The target was a YhcH/YjgK/YiaL family protein.

Target sequence: MMIIASLSDSARYEMLNSLFRRAFDFIREIAPATLETGRHVLEEDALTVMVNEPVMKKRENARMEVHDRFIDIHVPLSREEGFMWKERAALEKPSEPFNREKDAQHYDDAPDTSFVVKPGQFAIFFPEDAHAGCIGEGKILKLVIKVRTA

Starting nanobody sequence: ELQLVESGGGLVQAGGSLTVSCAASGFTGVPLYEGWSRQAPGKERELVAMINLFGVKKYADTVEGRFTISRDNAKNTLYLQMNSLKPEDTAMYYCVARVVISDDDSVEIETYWGQGTQVTVSG

Co-folded model of the target and the binder:
Amino acid sequence: MMIIASLSDSARYEMLNSLFRRAFDFIREIAPATLETGRHVLEEDALTVMVNEPVMKKRENARMEVHDRFIDIHVPLSREEGFMWKERAALEKPSEPFNREKDAQHYDDAPDTSFVVKPGQFAIFFPEDAHAGCIGEGKILKLVIKVRTA
Amino acid sequence: ELQLVESGGGLVQAGGSLTVSCAASGFTGVPLYEGWSRQAPGKERELVAMINLFGVKKYADTVEGRFTISRDNAKNTLYLQMNSLKPEDTAMYYCVARVVISDDDSVEIETYWGQGTQVTVSG
């Protein structure tokens, strides 16, 4: 079950995982003037925030991915970000074996749904949610928070 | 280019109230922070209130409980409601925005200031 919502409503989702309050507190408090790109480990092997400046990709170059051990929270900051979604149970076309080091597997399946997340909003993808993000034109400043499943 | 224009300053008696506003116009990125700073003669500029992209508000200790920042998204206007004013609140009040701008090959964070509006508290 994926979630798309405004950060002003994020507290409503914090009971879904014991680490979500801390994740959303970090997002809300990232108001300080300096955002350094890179990996910020908030809790070893459990809660990591990545501050990224990727060049977004065209839809046809985006591939669906899934994770086993971690939940994704995506927070675009500088412009809107395109995403695609598909139910993991319906995936049929793996393009690689599951990579345990990266906690990921890519698929060539087409999405069921496409949508946009705007600055001030977030998306949550659980292990049952296949997704592709970073779809659009140009560079984007965004957060990706990895939260260990229960 | 983003332009910030303050208005609403003036002379007010101690204990009184005043609202200053900041109208934003021109090219926009995404404002990560918007706020108010003030500078009294002979003093350094002091951040008084801010609101971030997510609606989180913060205030300087010297004004907490007396000042309220708010934003009207339809008018693209930032407000500072100042209550229980003291002579120590006399200053030039500046609107500030810290904006992230993205294009094809860059992400930049820039700070924009207004020209200021004078608030004078007598008595």

All structures and binding effects described here were computed rather than measured.

## Trial 1: F54D/V56S/D104L

The starting design had no reliable pose, so no contacts could be assigned to its F54 and V56 in CDR2 or D104 in CDR3. After F54D/V56S/D104L, the binder showed a gain in predicted affinity and became the parent.

D54 lay against target L7 and formed a salt bridge with R28, while S56 made no steady contact. L104 rested on target E137 and G138, with a backbone-to-backbone hydrogen bond to K139. Anchoring both loops probably helped, although no replacement was tested alone.

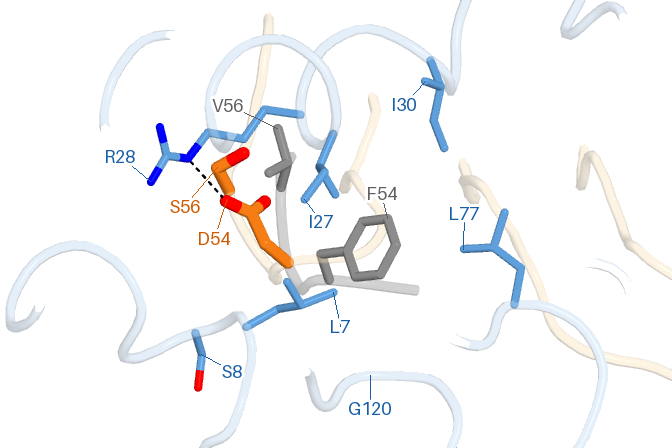
F54D and V56S near target L7, I27 and R28, with old side chains gray, new ones orange and target residues blue. Dashes in these pictures mark polar contacts in a single prediction; a bond that most other predictions lack is treated as absent in the text.

## Trial 2: V30L/Y33G

In CDR1, V30 contacted target S78 and P119, and Y33 lay against target P32. According to the prediction, V30L/Y33G bound far worse than the parent. No dependable pose remained, perhaps because glycine removed the packing of an aromatic ring on proline, or because leucine crowded its site.

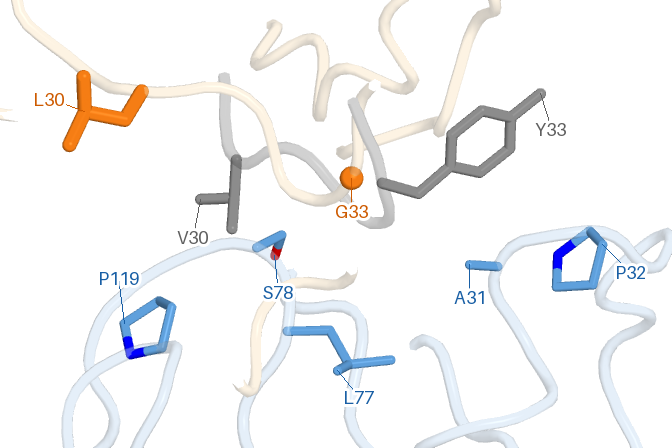
V30L/Y33G overlaid on the parent's pose, near target P32, S78 and P119.

## Trial 3: S102M/I109M

In CDR3, S102 hydrogen-bonded to target R79, and I109 met target L35 and L141. The S102M/I109M variant was predicted to bind much worse. It could not be placed reliably; methionine lacks serine's hydroxyl and is longer than either original residue, so lost bonding or crowding was plausible.

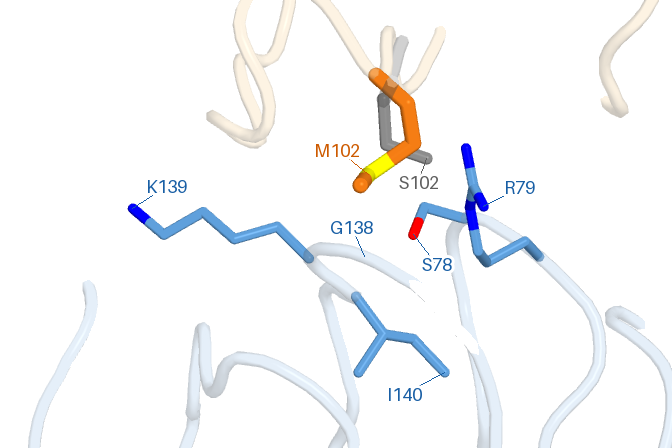
S102M overlaid on the parent's pose, near target S78, R79 and K139.

## Trial 4: L104A/I109E

Binder L104 contacted target E137 to K139, and I109 covered target L35 and L141. With L104A/I109E, modelled binding became far weaker. No clear pose emerged. Alanine may have offered too little packing surface, and glutamate would have brought a charge against two leucines.

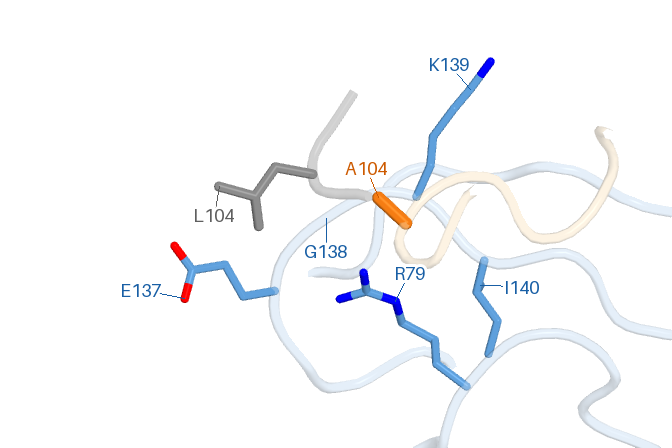
L104A overlaid on the parent's pose, near target E137, G138 and K139.

## Trial 5: L104S/V107Y

Binder L104 and V107 together followed the target from E137 to L141, with V107 against K139, I140 and L141. The L104S/V107Y form was predicted to grip far less tightly, and its placement was uncertain. Serine, like alanine, may have sacrificed leucine's packing, while tyrosine may have been too bulky beside the target strand.

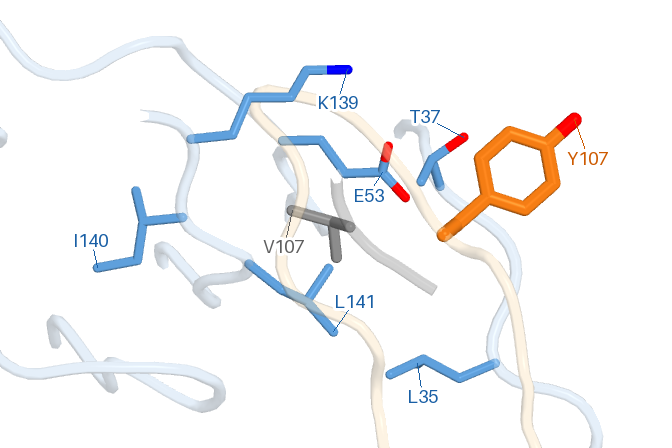
V107Y overlaid on the parent's pose, near target K139, I140 and L141.

## Trial 6: N52L/D105E

N52 in CDR2 only grazed target R28, as D105 in CDR3 did target K139. After N52L/D105E, computed affinity rose, and this variant became the parent.

L52 now packed against target R28, whereas E105 remained peripheral and binder V30 lost its packing with target S78. Leucine may have suited the aliphatic stretch of the arginine, but its effect was not separated from that of D105E.

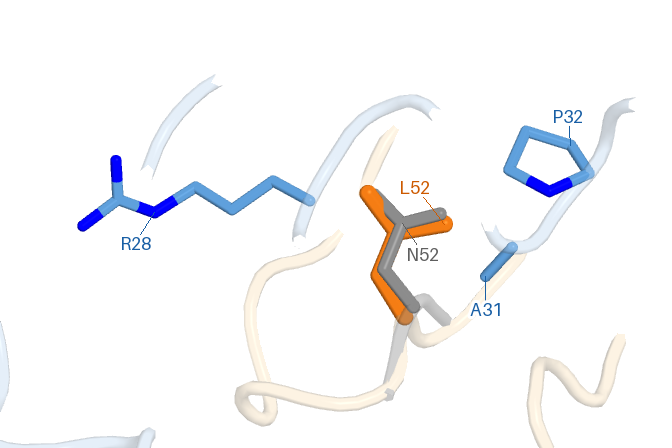
N52L beside target R28, A31 and P32.

## Trial 7: S102R/S106D

In this parent, S102 lightly touched target S78 and R79, and S106 brushed target K139. The prediction had S102R/S106D binding far worse than the parent. No reliable pose was found. A long, positive side chain beside target R79 could have caused crowding and repulsion; the part played by D106 was unclear.

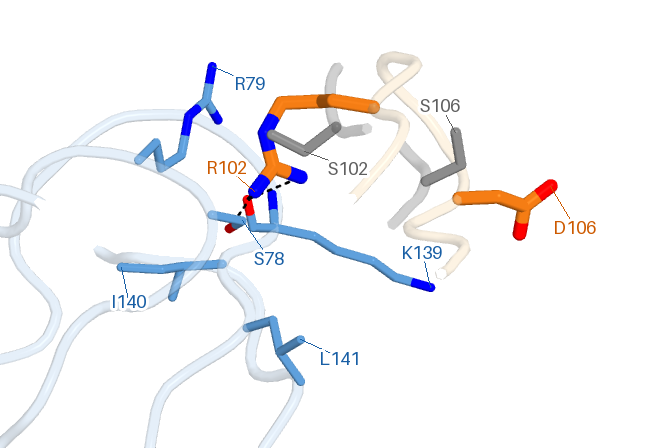
S102R/S106D near target S78, R79 and K139.

## Trial 8: L32D/D54Y

L32 in CDR1 rested on target L77, while D54 contacted target L7 and paired with R28. The L32D/D54Y variant bound much worse in the model, without a settled pose. Either replacement could have been responsible, since aspartate put a charge at a hydrophobic contact and tyrosine could not preserve the salt bridge.

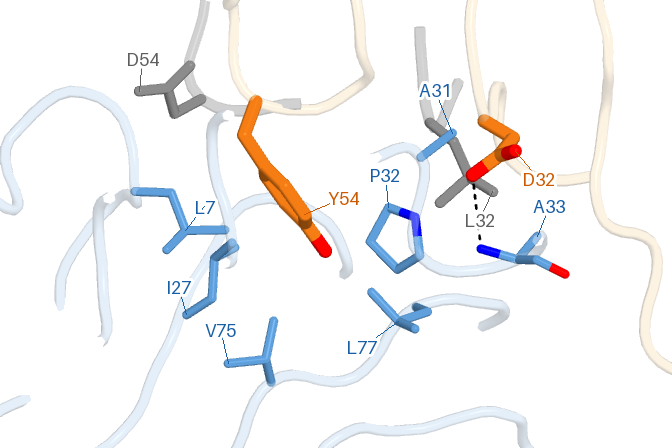
L32D/D54Y near target L7, I27, P32 and L77.

## Trial 9: V30T/S102T

Binder V30 lay against target P119, and S102 skimmed target S78 and R79. With V30T/S102T, predicted binding worsened.

T30 kept the P119 contact and hydrogen-bonded to the backbone of target S78. T102 packed against that serine and hydrogen-bonded to target R79, but binder V107 lost its packing with target I140. The added bonds may not have repaid this loss and the cost of stripping water from polar groups.

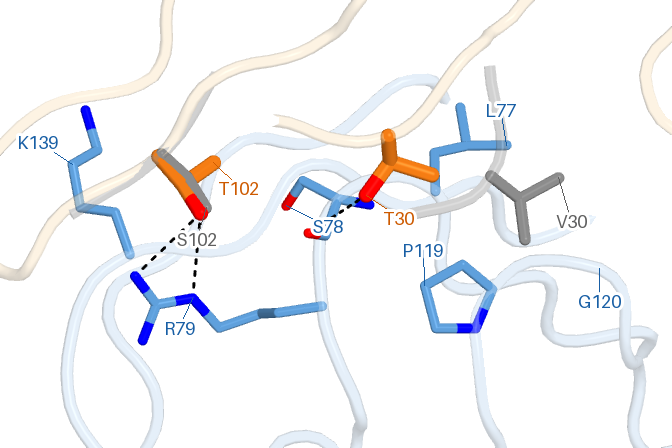
V30T/S102T near target S78, R79 and P119.

## Trial 10: L32H/M50L/R98M

Binder L32 contacted target L77, while M50 in CDR2 just reached target P32 and R98 in CDR3 brushed target A31 and A33 to L35. The L32H/M50L/R98M form was expected to hold the target far less tightly. It lacked a dependable pose. A more polar residue at position 32 was again a possible cause, though the other replacements could have mattered as much.

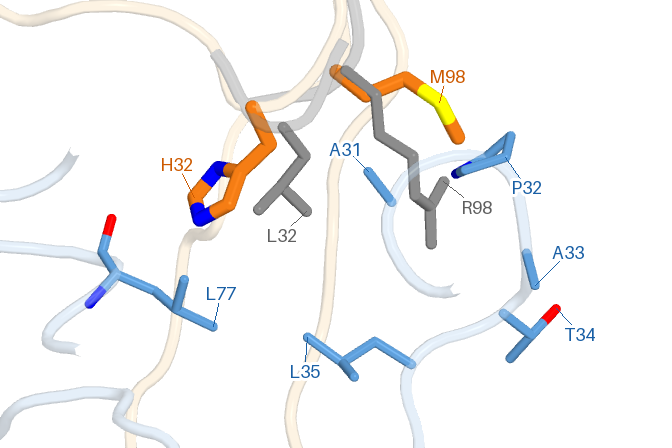
L32H and R98M overlaid on the parent's pose, near target P32, L35 and L77.

## Trial 11: S102P/I109M

Binder S102 lay at the edge of target S78 and R79, and I109 met target L141. After S102P/I109M, the binder showed a large loss in predicted affinity and had no clear pose. Proline may have distorted CDR3. Methionine at 109 had now featured in two losses, but each time alongside a replacement of S102.

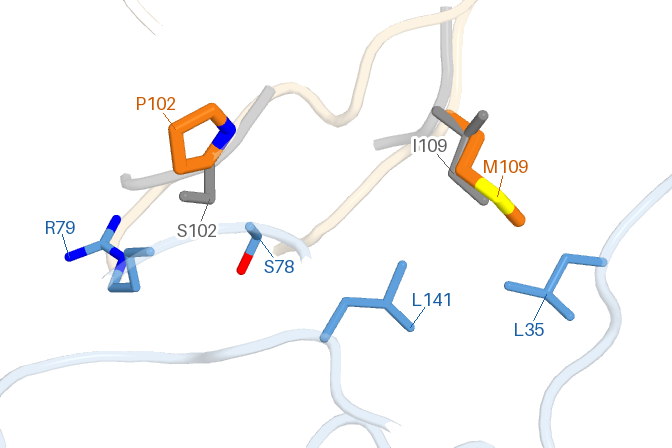
S102P/I109M near target L35, S78, R79 and L141.

## Trial 12: D103T/V107I

The backbone of binder D103 hydrogen-bonded to target R79, and V107 lay along target K139 to L141. According to the prediction, D103T/V107I bound better than the parent, which it replaced.

T103 preserved the backbone bond, and I107 kept valine's contacts while also reaching target E53. One extra carbon may have filled space that suited tyrosine poorly, although T103 could also have contributed.

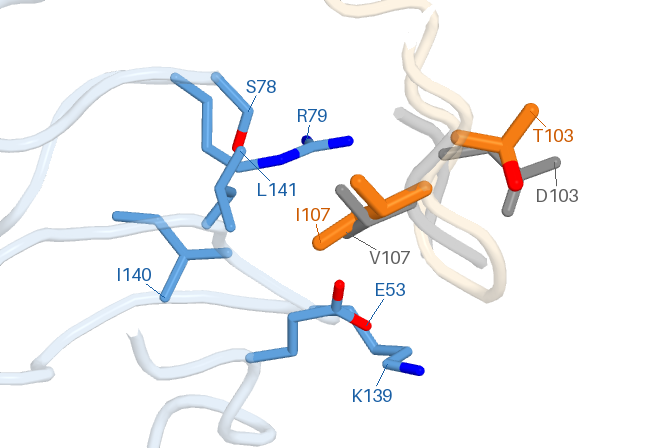
D103T/V107I near target E53, R79 and K139 to L141.

## Trial 13: R98E/T103V

Binder R98 lightly touched target P32 to T34, and T103 bonded through its backbone to target R79. The R98E/T103V variant was computed to bind much worse and could not be reliably positioned. The parent's contacts did not readily explain this; the reversed charge or lost hydroxyl may have altered the shape of CDR3.

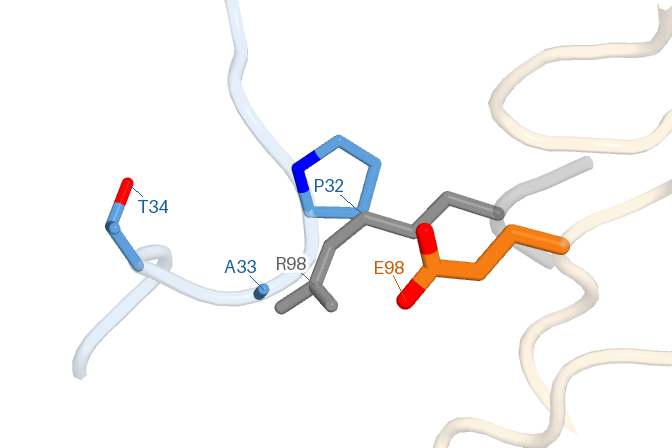
R98E beside target P32, A33 and T34.

## Trial 14: S56Q/R98W

Binder S56 made only marginal contact with target R28, as R98 did with target P32 to T34. With S56Q/R98W, modelled binding fell sharply, leaving no trustworthy pose. Every variant lacking R98 had fared poorly, suggesting a role beyond its light contacts, although each carried other replacements.

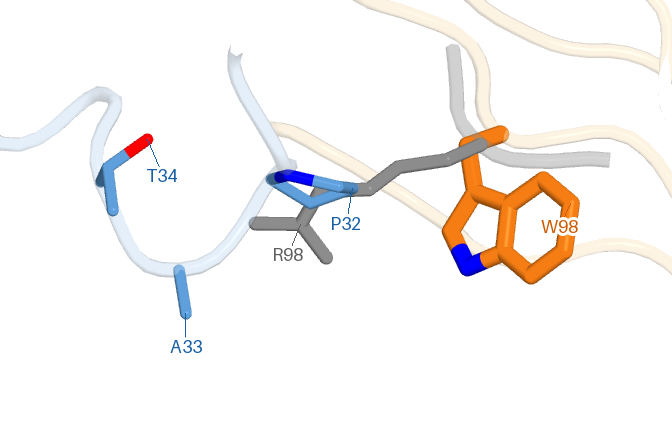
R98W beside target P32, A33 and T34.

## Trial 15: I109V/E110K

Binder I109 contacted target L35 and L141, whereas its neighbour E110 had no lasting target contact. The I109V/E110K form was predicted to grip more tightly and was retained.

V109 kept only the L35 contact, and K110 found no steady partner. In CDR2, however, L53 gained packing against target I27 and R28 and a backbone-to-backbone hydrogen bond with R28. The local contacts did not explain the gain; the binder may have settled differently.

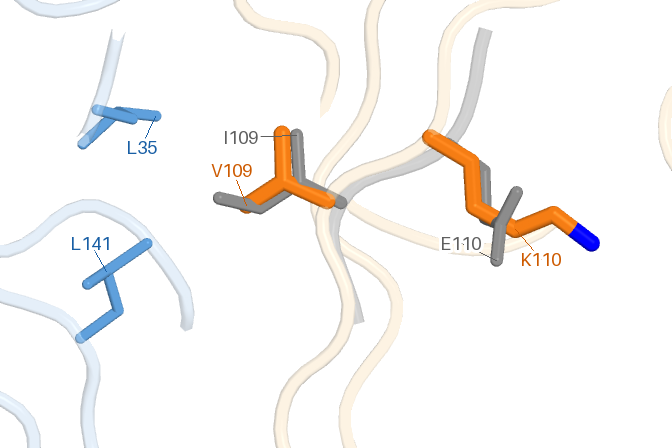
I109V/E110K near target L35 and L141.

## The final design and what the target favored

The design from trial 15 was the best overall, with far better predicted binding than the start. It carried N52L/F54D/V56S/D103T/D104L/D105E/V107I/I109V/E110K.

Final sequence: ELQLVESGGGLVQAGGSLTVSCAASGFTGVPLYEGWSRQAPGKERELVAMILLDGSKKYADTVEGRFTISRDNAKNTLYLQMNSLKPEDTAMYYCVARVVISTLESIEVKTYWGQGTQVTVSG

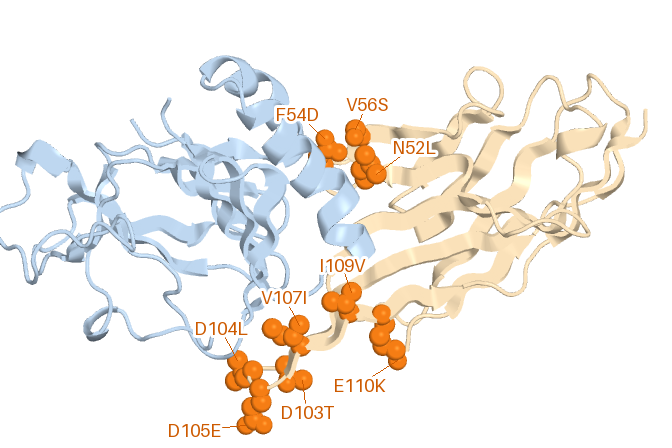
The final complex, with the target pale blue, the binder pale orange and side chains differing from the start as orange spheres.

In CDR2, the predictions favored leucines at 52 and 53 against the target helix around R28, flanked by salt bridges from D54 to target R28 and from K58 to target E29. In CDR1, they favored nonpolar V30 and L32, which finally met target S78 and P119, and target L35, respectively, with aromatic Y33 over target P32 and A33.

In CDR3, they favored aliphatic residues at 100, 104, 107 and 109, covering target L35, S78 and E137 to L141. A small polar residue at 102 and the backbone at 103 hydrogen-bonded to target R79, while R98 bonded to the backbone of target P32.

The predictions disfavored variants with polar or charged residues at 30, 32 or 109, truncated side chains at 33 or 104, bulk at 102 or 107, proline at 102, or loss of D54 or R98. Because replacements were always combined, these preferences for single positions remained inferences.